The binder covered a surface of strands and loops on a type II toxin-antitoxin system PemK/MazF family toxin, where hydrophobic side chains lay beside basic and small polar ones. All structures and binding changes described here were computed, and none was measured.

The target sequence was: MFERGDLLLIPFPFSDLSATKKRPVLVLTRPDAYGDFIALAVTSRPQTDHGIALAATDLVQGSLPLASWIRTDRAVILNASLVVKGFGRASERVIASALARLCAYVEQGGPEAQPSSSS

The starting design, a 72-residue helical minibinder, was: SMSDEELKRFIQEQAEAARENPGTPSSFFRELLEMAARVLGGVELDNPLYDALEELYFEVAADRYAAEKREQ

This is the structural model for those sequences.
Amino acid sequence: MFERGDLLLIPFPFSDLSATKKRPVLVLTRPDAYGDFIALAVTSRPQTDHGIALAATDLVQGSLPLASWIRTDRAVILNASLVVKGFGRASERVIASALARLCAYVEQGGPEAQPSSSS
Amino acid sequence: SMSDEELKRFIQEQAEAARENPGTPSSFFRELLEMAARVLGGVELDNPLYDALEELYFEVAADRYAAEKREQ
């Protein structure tokens, strides 16, 4: 059983569907009746825009083998049956920051808009 | 000097040795990933060795976490 703030390793297809690799994710919701839950992608590749740095000291349980970033622009729906293992749990401060950044991203309609006409 | 294949093999051997040593510091994993990225043409590209090492290191973290949970 897992809940918001858990860090999981789960098969996560790339956008081009060329490969399925086990990737770290940060859980945002418990699984629903269909086993679906919402998570943010986590990456070891440095992010400059919509990433929150996640350091080893930001984990309250487990360990972080690599300096990582939570992608606050990469929310995904995943199924609990795919979960391989947990590897830790993020601090409440990090969880709150990730949620706030995701919500802001959604409220502005995604990446920086290029409105030719906003009215 | 060393061929790309020899460098990949060397990097993989170092990663496997690190997996067997639970005291391996996280900085070692980062250095090994950076070396793989340099050898294979960059961090942001589809780099199979980088991806394999990254996956291995998170699996090591997951195995350690599961072991800690069992011992509680």

Each mutant was compared with the baseline, the best design up to that point.

Y57->I + E68->Q was predicted to improve binding and became the baseline. In helix 3, I57 lay against target P65 and L66 as the tyrosine had, while position 68 made no lasting contact. Binder D51 gained a backbone hydrogen bond to target K21, but neither mutation could be credited individually.

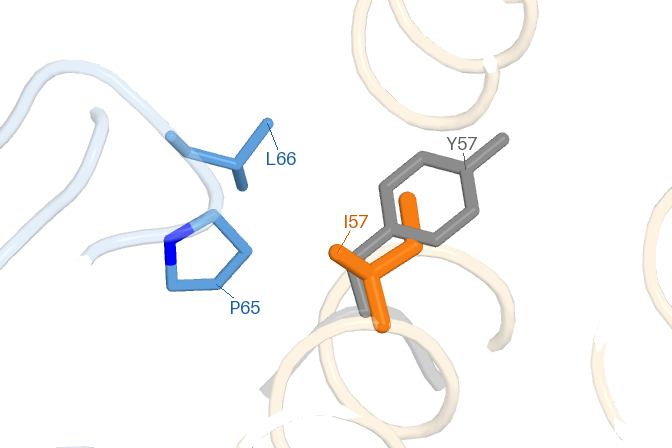
Y57->I beside target P65 and L66, with the old side chain gray, the new one orange and target residues blue. Only one of the repeated predictions is pictured each time, with dashes for its possible hydrogen bonds; the description keeps to bonds found in a majority of the models.

Y50->F + E59->V was predicted to impair binding severely. In helix 3, Y50 had hydrogen-bonded to target S44 and leaned on R45, while E59 had touched target L9 and formed a salt bridge with K22. Neither replacement could supply those polar interactions, which may explain why the mutant could not be placed reliably.

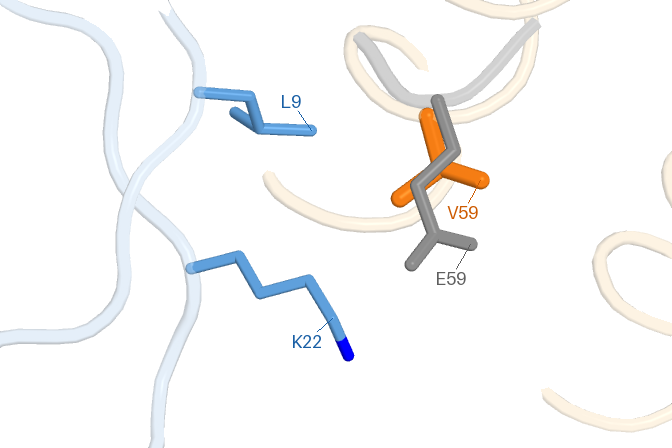
E59->V with target L9 and K22.

For A37->G + R64->L, predicted binding improved greatly, and both mutations were kept. Position 37 in helix 2 remained out of steady contact, and L64 in helix 3 only grazed target S63. Binder L33 and L40 newly met target P65 and L66, respectively, suggesting that helix 2 had settled closer.

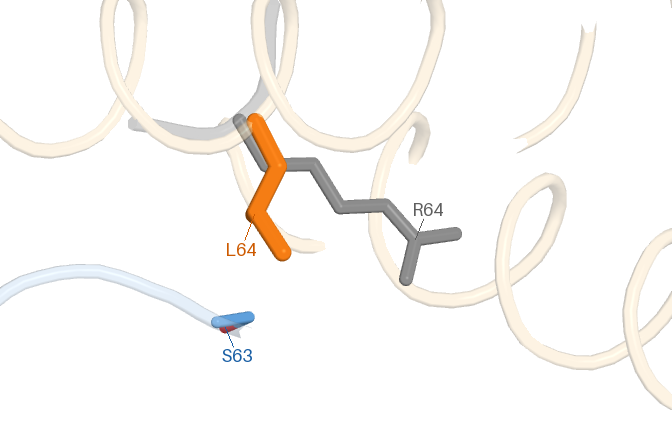
R64->L near target S63.

Q12->R + S27->E, in helices 1 and 2, was predicted to impair binding. Neither position engaged the target consistently before or after, so the contacts offered no explanation.

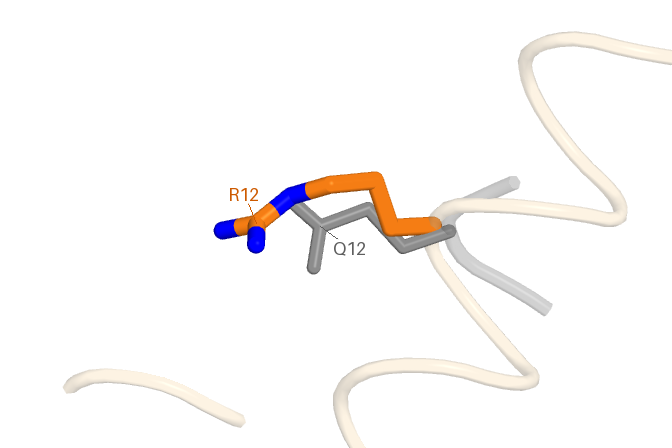
Q12->R, with no target residue near enough to draw.

With A62->W, predicted binding was strongly impaired. The alanine in helix 3 had rested against target K85, and the mutant had no dependable binding orientation. The indole was probably too bulky for so close an approach.

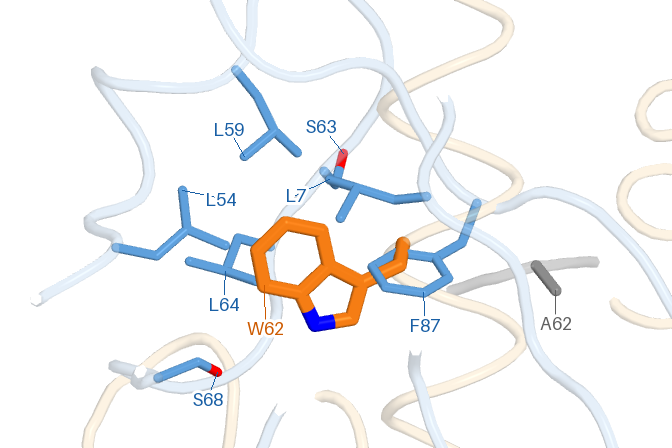
A62->W laid onto the earlier design's pose, among target residues including S63, L64 and F87.

L40->Q was predicted to impair binding sharply. This helix 2 position exchanged packing against target L66 for hydrogen bonds to the backbone of target S44 and A67, and binder D46 gained a salt bridge with target R45. The new polar contacts apparently could not repay the lost hydrophobic contact and the cost of stripping water from an amide.

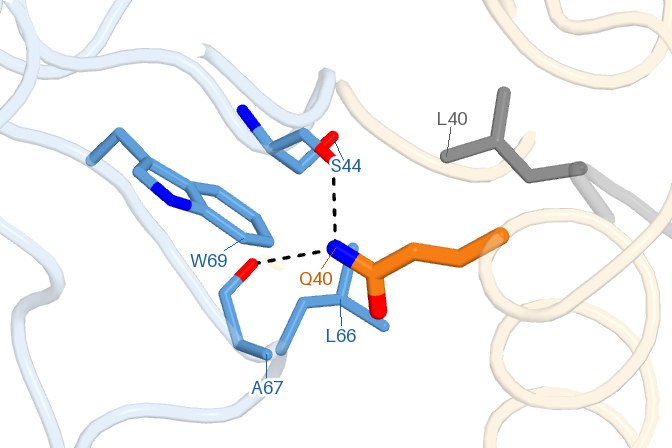
L40->Q with target S44, L66, A67 and W69, the old binder laid onto the new pose.

D51->E + Y65->P greatly impaired predicted binding. Binder position 51 lost its salt bridges with target K21 and R45. Y65 had hydrogen-bonded to target Q61 and spread across Q61, G62 and the G86 to G88 strand, contacts that all vanished with proline. Proline may also have distorted helix 3, although the two mutations were not separated.

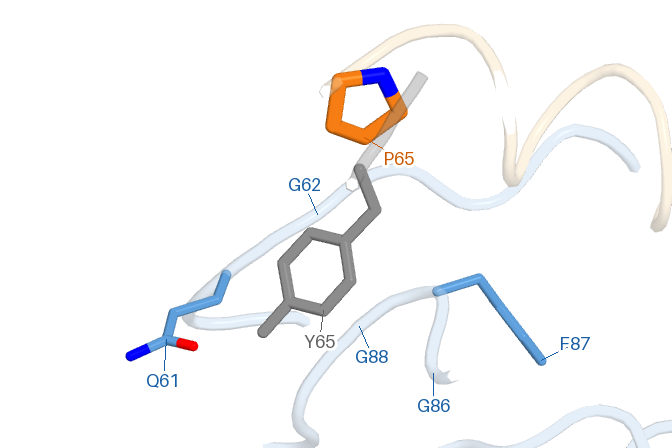
Y65->P with target Q61, G62, G86, F87 and G88.

The reversion I57->Y was predicted to improve binding markedly and was carried forward. Tyrosine retained the contacts with target P65 and L66, reached target L64 and hydrogen-bonded to the L66 backbone. Binder L33, E34 and E54 also gained contacts. The starting tyrosine had neither reached L64 nor made that bond, so its value probably depended on the mutations acquired since.

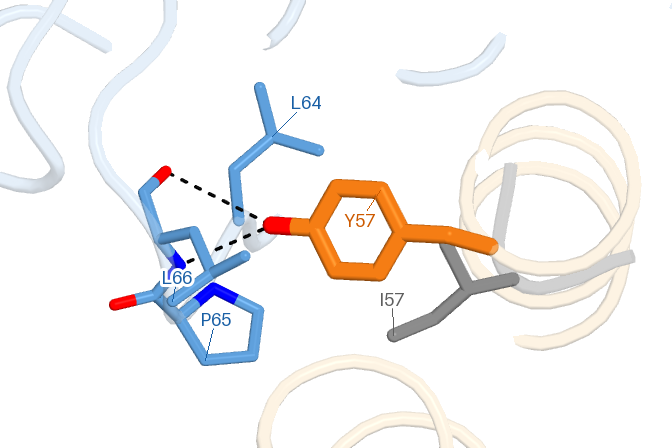
I57->Y against target L64, P65 and L66.

A large impairment of binding was predicted for D51->E + F58->V. E51 touched target K21 but again lacked the aspartate's salt bridges, suggesting that side-chain length mattered as well as charge. In helix 3, V58 kept target P24 and F87 but traded L64 for L9, and probably filled this hydrophobic site less fully. Either mutation could have been responsible.

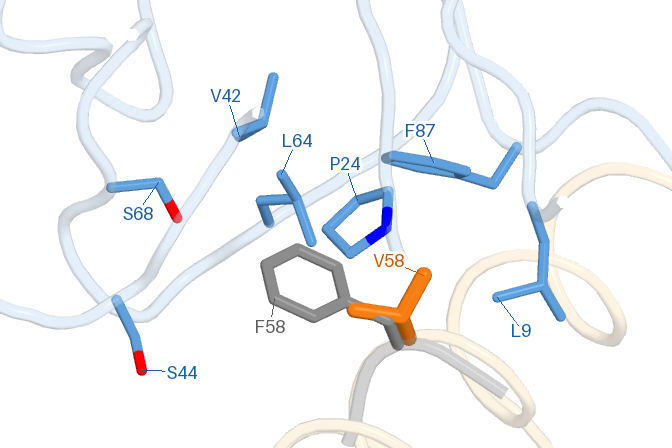
F58->V among target residues including L9, P24, L64 and F87.

E34->D + Y65->F left predicted binding essentially unchanged, and the baseline stood. The shorter D34 in helix 2 only brushed target P65. F65 lost the hydrogen bond to target Q61 but preserved the ring's packing, implying that the ring mattered more than its hydroxyl.

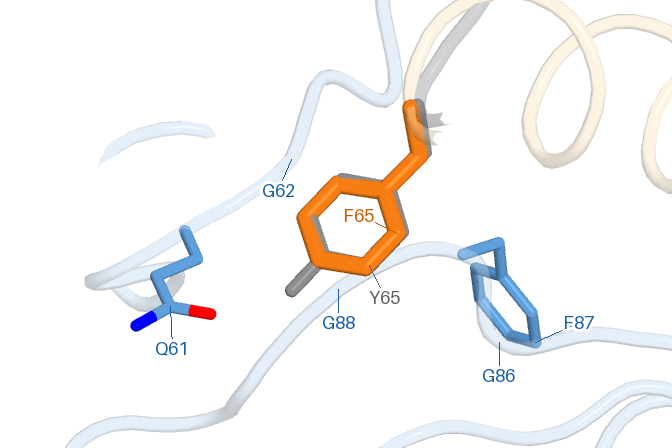
Y65->F against target Q61, G62 and G86 to G88.

E55->D + Q68->I had no appreciable effect on predicted binding and was not retained. In helix 3, D55 stayed against target K21 and replaced a hydrogen bond to the K22 backbone with a salt bridge to R23, possibly an even exchange. Position 68 lost only a glancing contact with target S63.

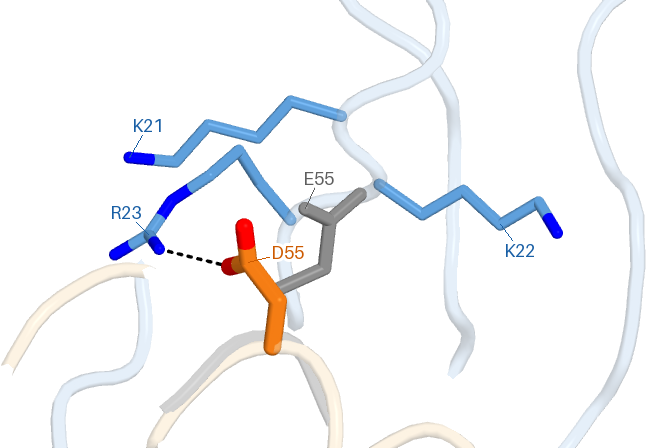
E55->D beside target K21, K22 and R23.

R30->G + E54->R was predicted to impair binding heavily. R30 in helix 2 had scarcely reached target S63, whereas E54 in helix 3 had hydrogen-bonded to target T43 and S44. Arginine lost those bonds and brought a positive charge near target R23. This was a plausible cause, although glycine may also have loosened helix 2, where binder L33 and E34 lost contacts.

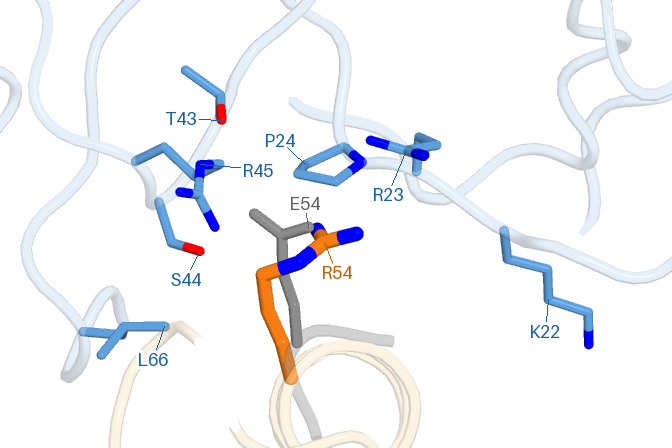
E54->R among target residues including R23, T43, S44 and L66.

In Y57->H + F58->M, predicted binding was substantially impaired. H57 held only target P65, giving up L64, L66 and the backbone hydrogen bond. M58 kept target F87 but shifted from P24 and L64 to L9 and P65. As a pair, the larger aromatic residues seemed to fit this hydrophobic patch better.

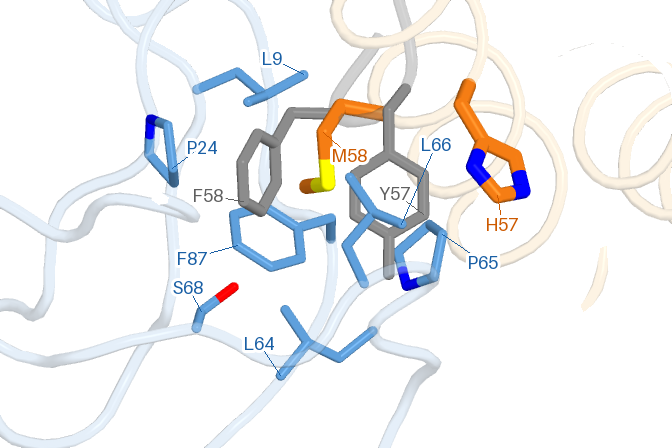
Y57->H + F58->M with target residues including P24, L64, P65, L66 and F87.

Binding was predicted to stay about the same with F58->Y, which was not adopted. The ring still met target P24, L64 and F87, and added hydrogen bonds to target S68 and the S44 backbone. These may merely have offset the cost of burying a hydroxyl.

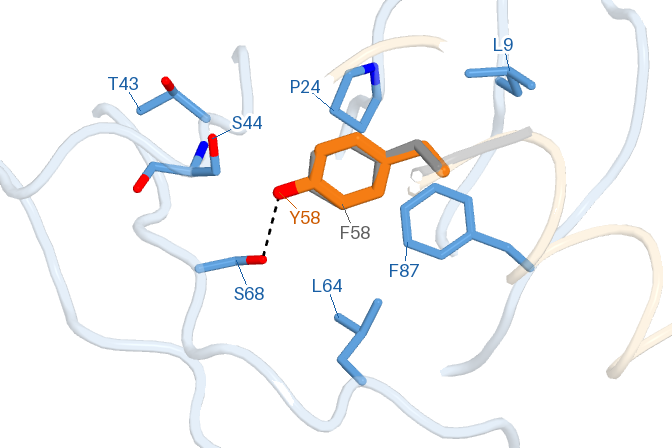
F58->Y with target residues including P24, S44, L64, S68 and F87.

L33->W + L45->K was predicted to impair binding severely. W33 in helix 2 added target L64 to its contacts with S63 and P65, while binder Y57 and F58 both lost that leucine, as though crowded out. In the binder loop, K45 kept the backbone hydrogen bond to target R45 but now lay against this similarly charged residue. Both changes may have contributed.

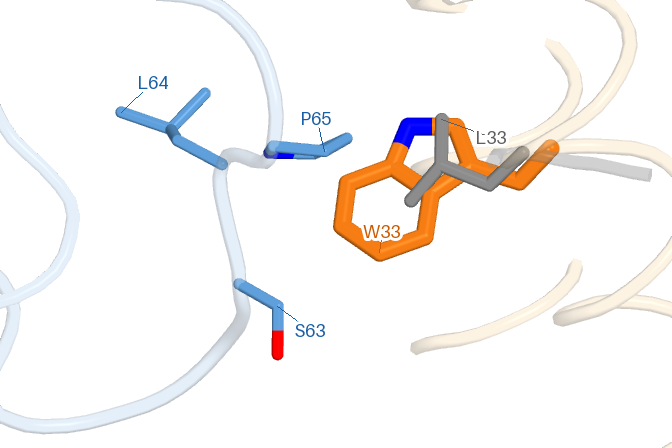
L33->W against target S63, L64 and P65.

E59->A was roughly neutral for predicted binding and was set aside. Alanine lost the salt bridge with target K22 and hardly reached target L9. The bridge therefore appeared dispensable, which suggested that the earlier Y50->F + E59->V result arose from the missing Y50 hydroxyl or from valine itself, a poor helix former.

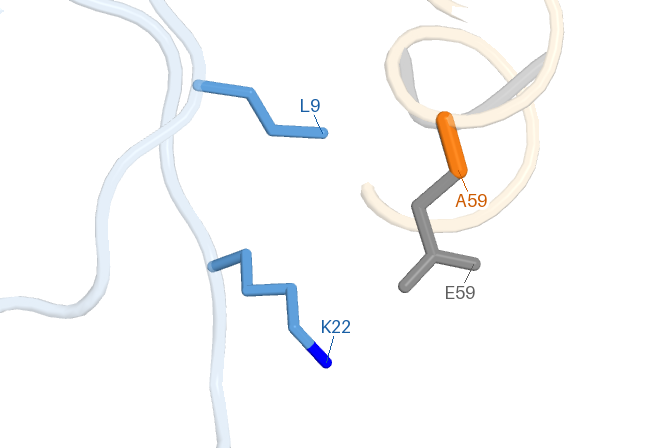
E59->A with target L9 and K22.

For E55->I, little change in binding was predicted, and the baseline was kept. Isoleucine gave up packing against target K21 and the hydrogen bond to the K22 backbone, while binder D51 lost its salt bridge with target K21. Contacts with these lysines seemed to contribute little, perhaps because water competed for them.

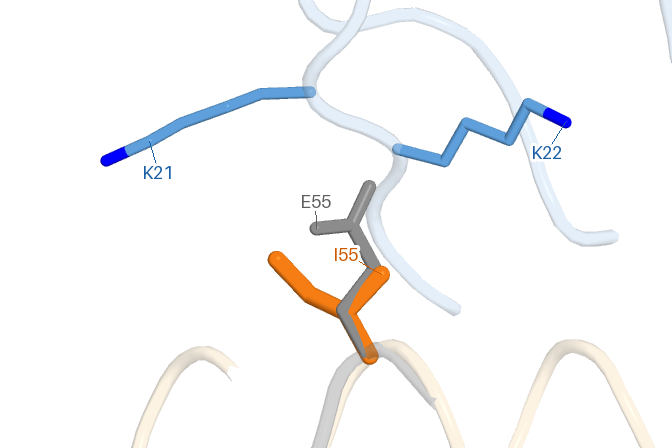
E55->I beside target K21 and K22.

The best design overall was the baseline established by I57->Y. It differed from the start by A37->G + R64->L + E68->Q, and its predicted binding was greatly improved. None of these residues made a firm target contact, so any benefit from them was probably indirect.

Its sequence was: SMSDEELKRFIQEQAEAARENPGTPSSFFRELLEMAGRVLGGVELDNPLYDALEELYFEVAADLYAAQKREQ

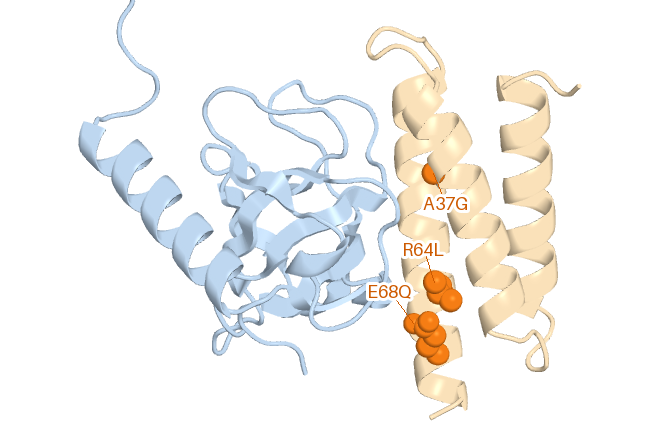
The final complex, with the target pale blue, the binder pale orange and side chains that differ from the start as orange spheres.

Taken together, the predictions favored a binder anchored by aromatic residues along helix 3: tyrosine at 57 against the target's L64 to L66 loop, and phenylalanine or tyrosine at 58 and 65 around target F87. They also favored leucine at 40 against target L66 and a small residue at 62. On the less certain evidence of paired mutations, the preferred polar contacts came from binder Y50, D51 and E54, directed at target T43, S44 and R45. Binder positions 55 and 59 did not need a charge. The predictions argued against a polar residue at 40 or bulk at 62 and, more tentatively, against bulk at 33, glutamate at 51, nonaromatic residues at 58, proline at 65 and positive charges near target R23 or R45.